The target was a winged helix-turn-helix domain-containing protein from Streptomyces. Its binding site spanned helices and neighboring loops, where aromatic side chains lay among charged and polar ones.

Target sequence: MRLDSPQQQAWAAGVPLPLSRTEFRVLDRLVRRTEAVQHFGTLLEAGWGAASPGARDRVKFTVSRLRGELDATPVGGGAIVSVRGMGYLRP

Starting design, a 72-residue minibinder: SPVRRAKRALRRLARRYRRERRRSRDRRAVRRAFFRELSAAIDAFRREFPGHAPDHDEFSLLGGELAALVLD

Backbone model:
Amino acid sequence: MRLDSPQQQAWAAGVPLPLSRTEFRVLDRLVRRTEAVQHFGTLLEAGWGAASPGARDRVKFTVSRLRGELDATPVGGGAIVSVRGMGYLRP
Amino acid sequence: SPVRRAKRALRRLARRYRRERRRSRDRRAVRRAFFRELSAAIDAFRREFPGHAPDHDEFSLLGGELAALVLD
């Protein structure tokens, strides 16, 4: 995946991804720290500016959307892996 | 406005799933079904109003808020 942070643009296998700002921020965090589990708190701070208790479903919904966008590309939604109880991983 | 109508539709969807959540023992199935319908509504809005990027962000933020409220 390729990301342009100043313009908040993303591509997967050369295909532009039509992401909201929050979706881009979450993806950007996952892609910059591959092979390391990104915990819910970290992803909440990245996407929404603060980690709130009980807000994990915001991240889960946002990742669900990201996976759907990736499934429309050769990369596929499996590029983001759930780590149960902890957060998400880009291998 | 089309944004306001779309937001009302999302809130109605959320209220329906909040009721379903209270009646169901399978939280993951309710989440999957809700996320599927919520995403479909957001995608439909984006197709109908492709030039409204700021509204897309606002609509996506609402989606996340409603997910938290329904599944809490």
């Amino acid at each position: 995946m390729r990301l342009d942070s100043p313009q908040q643009q993303a591509w997967a296998a050369g295909v532009p991804l039509p992401l909201s700002r929050t979706e881009f921020r979450v993806l950007d965090r996952l892609v910059r720290r591959t092979e390391a589990v990104q915990h819910f708190g970290t992803l909440l701070e990245a996407g929404w500016g603060a980690a709130s208790p009980g807000a994990r479903d915001r991240v889960k919904f946002t990742v669900s959307r990201l996976r759907g966008e990736l499934d429309a590309t050769p990369v596929g939604g499996g590029a983001i892996v759930s780590v149960r109880g902890m957060g998400y991983l880009r291998p | 406005s089309p944004v306001r109508r779309a937001k009302r539709a999302l809130r109605r969807l959320a209220r329906r799933y909040r009721r379903e959540r209270r009646r169901s023992r399978d939280r993951r199935a309710v989440r999957r079904a809700f996320f599927r319908e919520l995403s479909a509504a957001i995608d439909a809005f984006r197709r109908e109003f492709p030039g409204h990027a700021p509204d897309h962000d606002e609509f996506s933020l609402l989606g996340g808020e409603l997910a938290a409220l329904v599944l809490d």

The binder began with its second and third helices against the site. Its Phe35, Leu38, Ile42 and Ala67 gathered around target Phe61, while its Asp43 and Asp57 formed salt bridges with target Arg65 and Arg21, respectively. The target also had an Asp57, which lay against binder Ala67 and Leu71.

All structures and changes in binding were computed, and none was checked by experiment. Each mutant was made from the incumbent, the best design so far, and its edits were carried forward only if it displaced that design.

## Mutant 1: R46K+D57S

Predicted binding was much weaker with R46K+D57S. In helix 2, binder Arg46 had rested on target Pro18 and hydrogen-bonded to its backbone. In helix 3, binder Asp57 had held target Arg21 through both backbone and side chain. Lysine offered fewer hydrogen-bonding options and serine no charge, so either anchor may have suffered, but the mutant could not be placed reliably on the target.

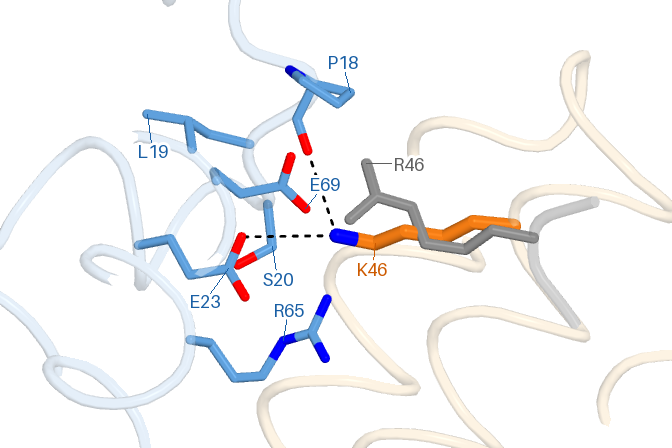
R46K near target Pro18, Arg65 and Glu69, with the old side chain in gray, the new one in orange and target residues in blue. Dashes in these pictures mark polar contacts in a single prediction; the text follows the consensus of the predictions, so the two can differ.

## Mutant 2: G64K+L71E

The predicted effect of G64K+L71E, both in helix 3, was strongly negative. Binder Gly64 had grazed target Arg58 and Phe61, and Leu71 had leaned on target Asp57. No dependable complex emerged. Each edit would have brought like charges together, lysine by the arginine and glutamate by the aspartate, making repulsion a plausible cause.

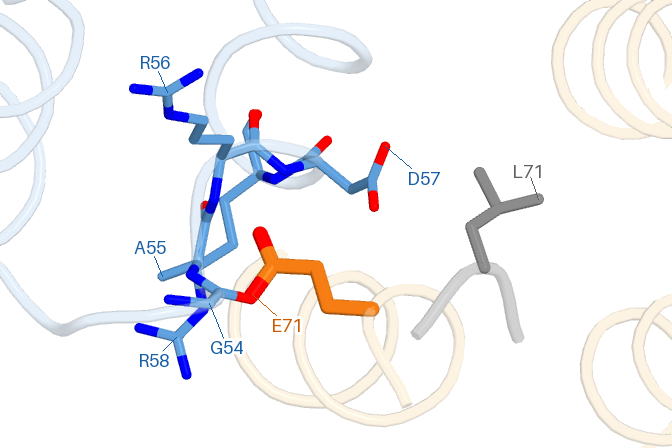
L71E, overlaid on the earlier design's pose, near target Asp57 and Arg58.

## Mutant 3: G63V+D72K

G63V+D72K was far inferior by the score. Binder Gly63 in helix 3 had only brushed target Phe61, as the terminal Asp72 had brushed target Asp57. These faint contacts did little to explain the result, and the mutant's binding mode was uncertain. There may have been no room for valine beside the ring.

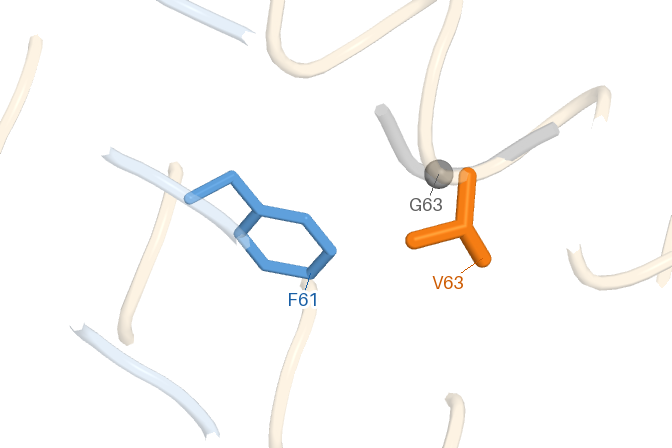
G63V beside target Phe61, superimposed on the earlier design's pose.

## Mutant 4: R31L+E65D

R31L+E65D was expected to reduce affinity. Leucine at binder position 31, in helix 2, removed a positive charge near target Lys60 but found no lasting contact. Binder Asp65, in helix 3, skimmed target Arg58 just as glutamate had. Elsewhere, binder Asp57 gained hydrogen bonds to target Thr22, while binder Ala67 came away from target Phe61. This mixed picture gave no clear cause.

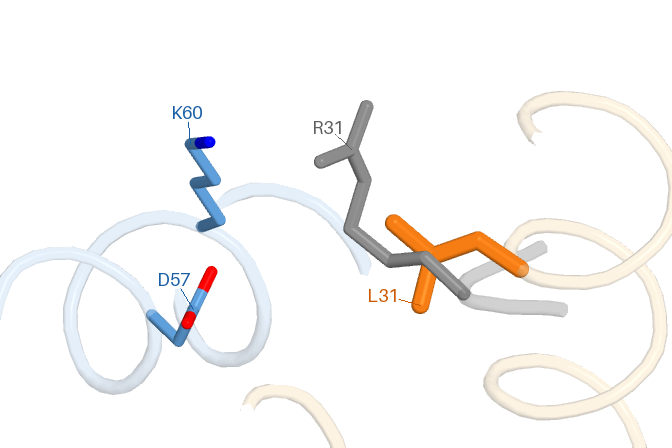
R31L with target Asp57 and Lys60.

## Mutant 5: E65D+A67V

Predicted binding improved with E65D+A67V, which became the incumbent. This time binder Asp65 formed a salt bridge with target Arg58. In the same helix, Val67 kept alanine's contacts with target Asp57 and Phe61 while offering more nonpolar surface, and in helix 2, Arg31 paired with target Asp57. Snugger packing and better charge pairing may both have helped, but neither edit was tried alone.

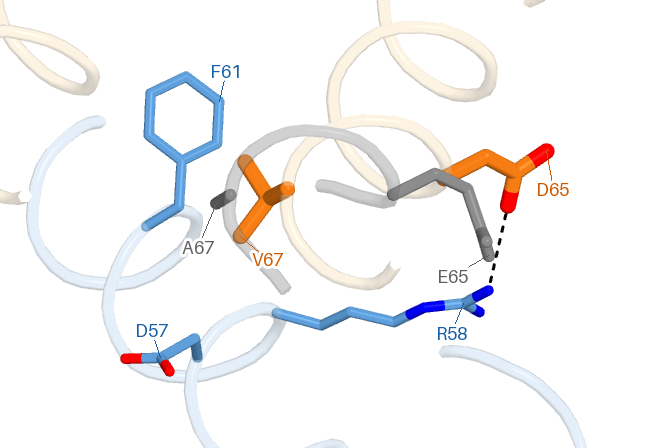
A67V and E65D with target Asp57, Arg58 and Phe61.

## Mutant 6: R31A+V67F

R31A+V67F had a negative predicted effect. Binder Ala31 gave up the salt bridge to target Asp57, and Phe67 still met target Phe61 but no longer touched that aspartate. A looser hold on the aspartate was one possible cause, and a ring too bulky for valine's place was another.

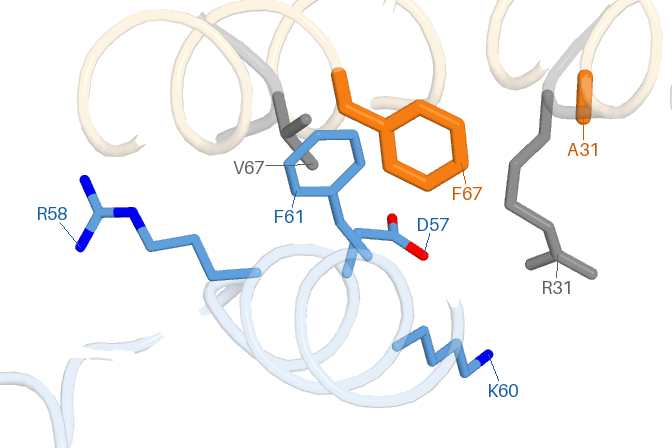
V67F and R31A with target Asp57, Lys60 and Phe61.

## Mutant 7: S60I

With S60I, predicted binding was stronger, and this mutant took over as the incumbent. Binder Ser60, in helix 3, had scarcely reached target Ser20. Isoleucine nestled among target Ser20, Thr22, Glu23 and Arg65, and binder His56 and Asp57 also closed in on Ser20, although the salt bridge from binder Arg31 was lost.

As the only edit, S60I earned the credit. Even polar residues have carbon atoms to pack against, and isoleucine probably filled a space between them that serine had left open.

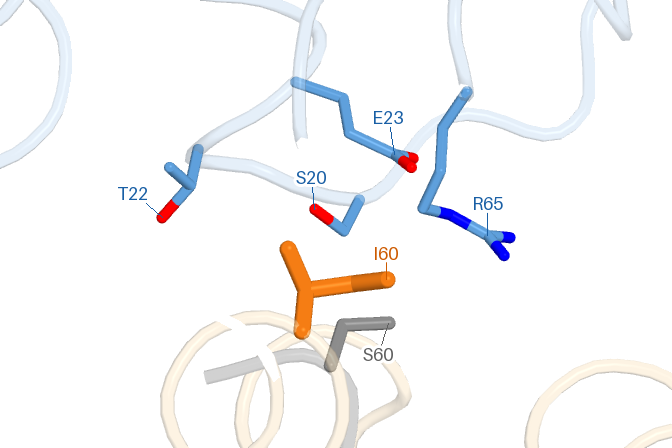
S60I among target Ser20, Thr22, Glu23 and Arg65.

## Mutant 8: H56E+I60D

H56E+I60D sharply reduced predicted binding. In helix 3, binder Glu56 lost histidine's contact with target Ser20. Binder Asp60 hydrogen-bonded to target Ser20 and Thr22, but surrendered most of isoleucine's packing and put a negative charge near target Glu23. The new bonds apparently could not repay those costs.

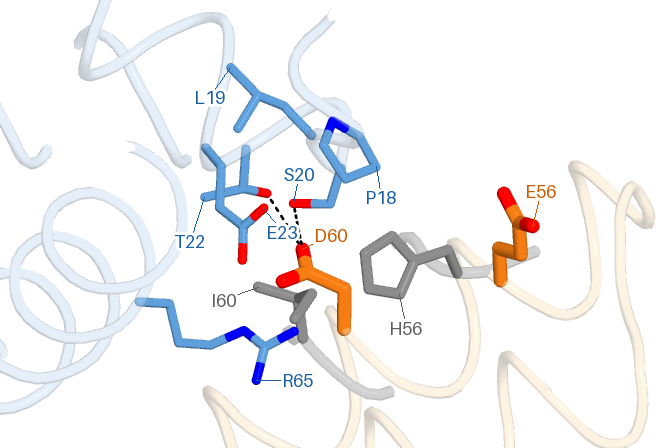
I60D and H56E with target Ser20, Thr22 and Glu23.

## Mutant 9: F35R+D57P

By the score, F35R+D57P was greatly inferior to the incumbent. Binder Phe35 had lain against target Lys60, Phe61 and Ser64, and binder Asp57 had hydrogen-bonded along target Ser20, Arg21 and Thr22. The mutant had no trustworthy placement. Arginine may have been repelled by Lys60, while proline could not replace those bonds and may have distorted helix 3.

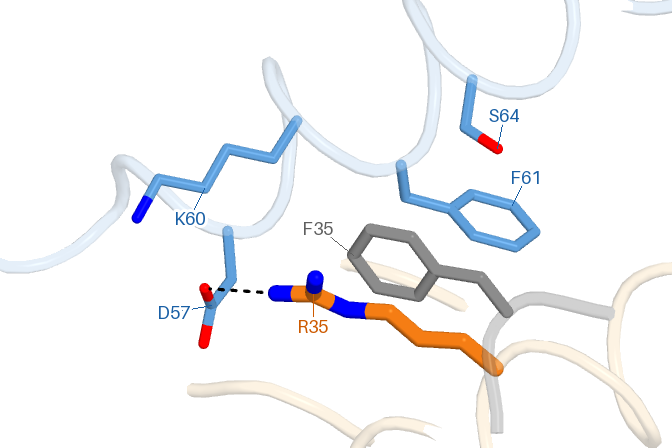
F35R near target Lys60, Phe61 and Ser64.

## Mutant 10: F35I+V67E

A large drop in affinity was expected from F35I+V67E. Binder Phe35 and Val67 had both covered target Phe61. Isoleucine removed a broad aromatic face, and glutamate would have set a negative charge beside target Asp57. Either could have been harmful, though the modelled complex was too uncertain to show new contacts.

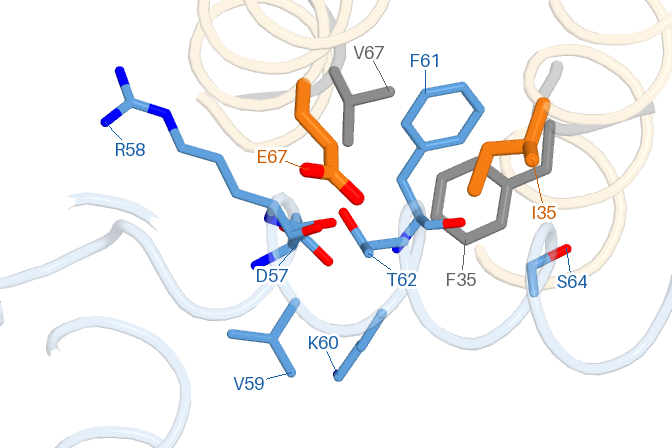
V67E and F35I, laid onto the earlier design's pose, near target Asp57, Lys60 and Phe61.

## Mutant 11: G64S

G64S weakened predicted binding. Where binder Gly64 had lightly touched target Arg58 and Phe61, serine packed against target Trp48 and hydrogen-bonded to it. Earlier in the helix, however, binder His56 lost its packing on target Ser20, and binder Asp57 its hydrogen bond to that residue. The local gain may have come at the price of a shifted helix.

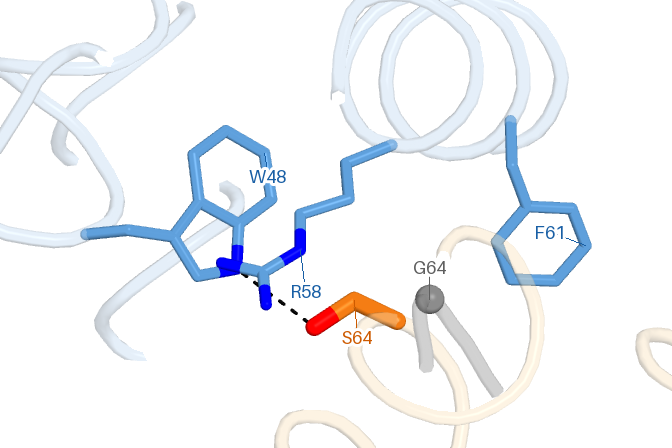
G64S with target Trp48, Arg58 and Phe61.

## Mutant 12: R31Q+I42F

For R31Q+I42F, the predicted effect was negative and large. Binder Gln31 removed the like charge near target Lys60 and hydrogen-bonded to target Asp57. Also in helix 2, Phe42 lay on target Arg65, whereas isoleucine had met target Phe61. Binder Ile60 lost contact with target Ser20 and Arg65, suggesting that the larger ring disturbed neighboring packing.

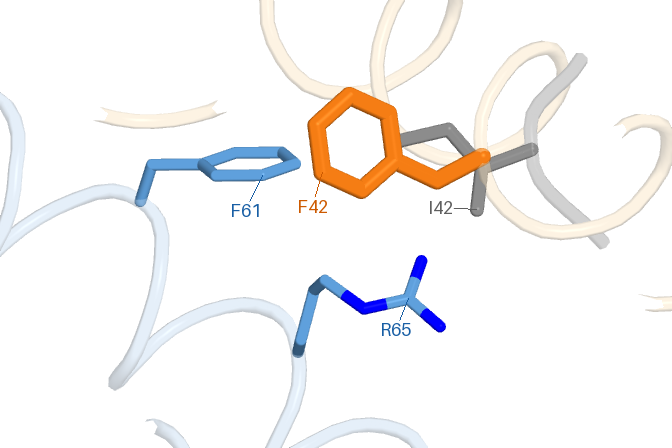
I42F with target Phe61 and Arg65.

## Mutant 13: F35W+I60Q

Predicted binding fell steeply with F35W+I60Q. Binder Trp35 stayed on target Lys60 and Phe61 but lost target Ser64. Binder Gln60 hydrogen-bonded to target Ser20 and Glu23, yet packed only against Ser20. As with aspartate, polar bonds seemed a poor exchange for isoleucine's fit, although tryptophan may have shared the blame.

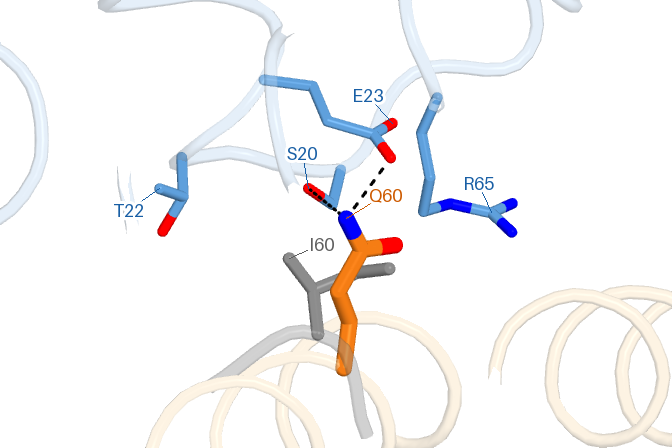
I60Q among target Ser20, Thr22, Glu23 and Arg65.

## Mutant 14: S39Y+I60N

S39Y+I60N was expected to reduce affinity severely. Binder Ser39, in helix 2, had hydrogen-bonded to target Arg65, which binder Ile60 also touched. Tyrosine may have crowded this junction, and asparagine was probably too polar to stand in for isoleucine. No convincing bound arrangement was available to check either idea.

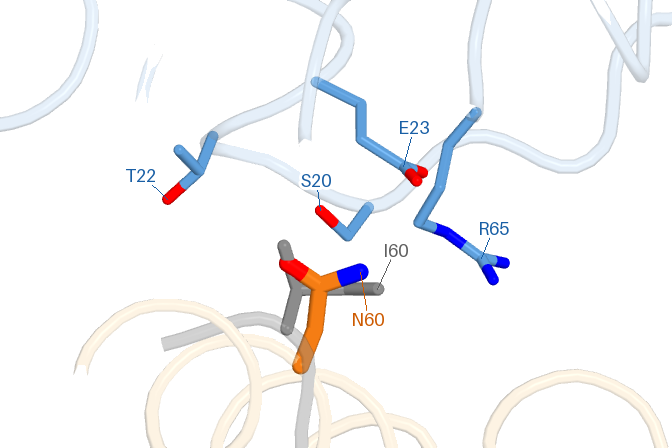
I60N, overlaid on the earlier design's pose, near target Ser20, Thr22, Glu23 and Arg65.

## Mutant 15: F35V+H56Q

F35V+H56Q gave far weaker predicted binding. The smaller binder Val35 reached target Phe61 but no longer target Lys60 or Ser64. Binder Gln56 made only glancing contact with target Ser20, from which binder Ile60 also withdrew. Thinner packing on both helices probably accounted for the decline.

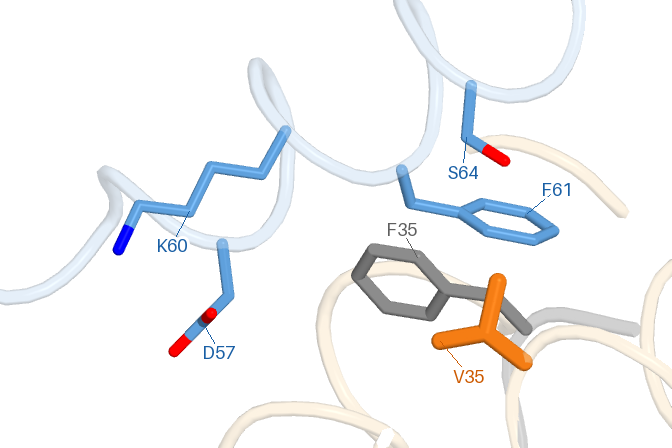
F35V with target Lys60, Phe61 and Ser64.

## Mutant 16: F35E+D65E

The mutant carrying F35E+D65E was inferior by the score, and by a wide margin. Binder Glu35 hardly met target Phe61, a ring poorly suited to a charged partner. Restoring glutamate at binder position 65 kept the charge but lost the salt bridge to target Arg58, suggesting that side-chain length also mattered in this setting.

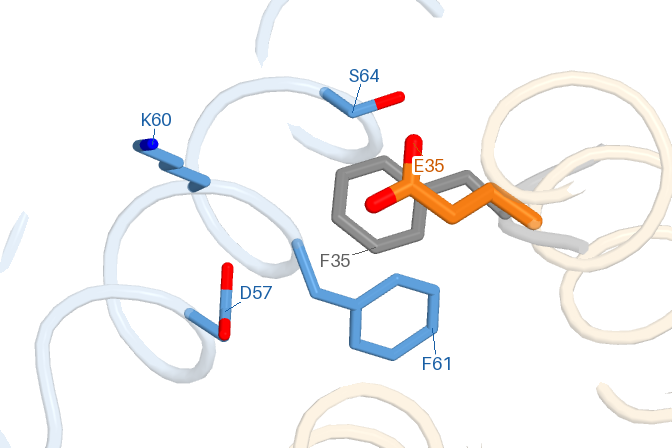
F35E with target Asp57, Lys60, Phe61 and Ser64.

## Mutant 17: I60A+V67R

Predicted binding was greatly reduced by I60A+V67R. Alanine removed most of the binder side chain that had reached from target Ser20 to Arg65. Arginine might have paired with target Asp57, but was perhaps too long and polar for valine's seat beside target Phe61. The mutant's position on the target remained unresolved.

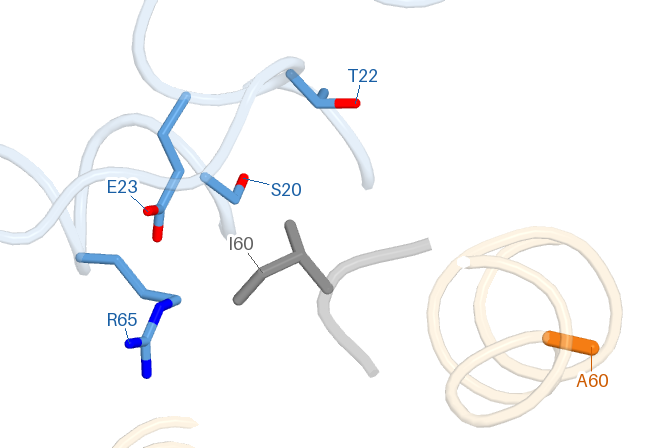
I60A, superimposed on the earlier design's pose, near target Ser20, Thr22, Glu23 and Arg65.

## Mutant 18: G64S+A68V

G64S+A68V was expected to enhance affinity, and both edits were kept. Binder Ser64 again hydrogen-bonded to target Trp48, and now packed against both it and target Arg58. A helical turn later, binder Val68 rested on target Ala55 and Arg58, where alanine had only skimmed the arginine.

Since G64S alone had weakened predicted binding, adding A68V made the difference, perhaps by steadying helix 3: the contacts with target Ser20 survived this time. A68V was never tried alone, so whether serine contributed remained open.

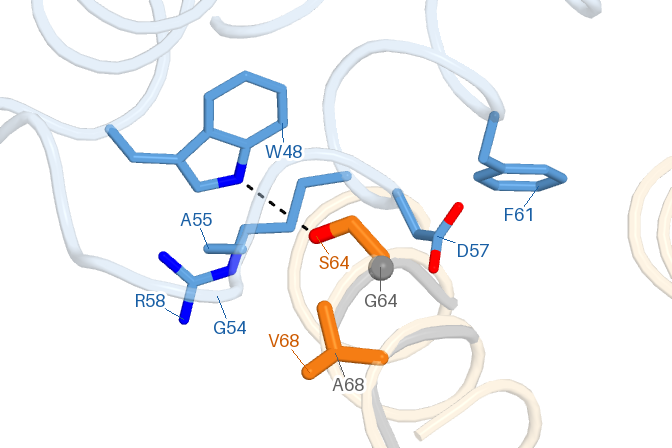
G64S and A68V with target Trp48, Ala55 and Arg58.

## What the predictions favored

The best design overall was mutant 18, carrying S60I+G64S+E65D+A67V+A68V, all in helix 3. Its predicted binding was far stronger than the starting design's, and its interface was modelled with confidence.

Final sequence: SPVRRAKRALRRLARRYRRERRRSRDRRAVRRAFFRELSAAIDAFRREFPGHAPDHDEFILLGSDLVVLVLD

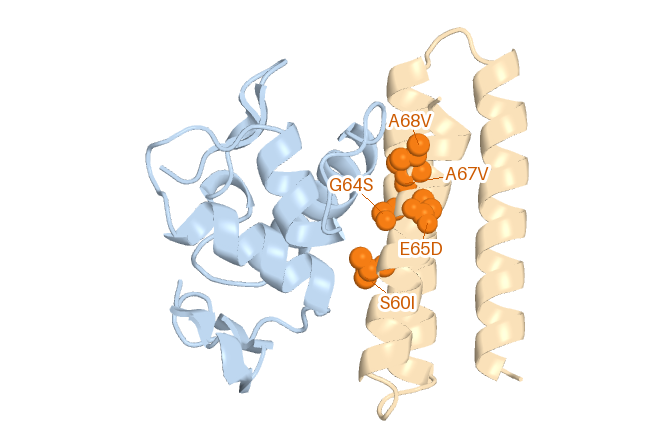
The whole final complex, with the target in pale blue, the binder in pale orange and side chains that differ from the start as orange spheres.

The predictions favored a nonpolar cover for target Phe61, supplied by binder Phe35, Leu38, Ile42 and Val67. Beside it, the binder's small Ser39 and acidic Asp43 held target Arg65, and its Arg46 bonded to the backbone of target Pro18.

Along target Ser20 to Glu23, they favored a branched hydrophobic residue, isoleucine, at binder position 60, with His56 packing alongside and Asp57 providing hydrogen bonds. Around target Arg58, the preferred binder combination was a short acid at 65, valine at 68 and, only together with that valine, serine at 64 reaching target Trp48.

The predictions argued against replacing binder Phe35 or Asp57, exchanging Ile60 for something small or polar, and putting bulky or charged residues at 67. They also disfavored large rings at binder positions 39 and 42, and new acids near target Glu23 or Asp57. These warnings all came from paired edits, so individual blame was uncertain. Across the mutants, added hydrogen bonds did not improve predicted binding when the edited side chains gave up close packing to make them.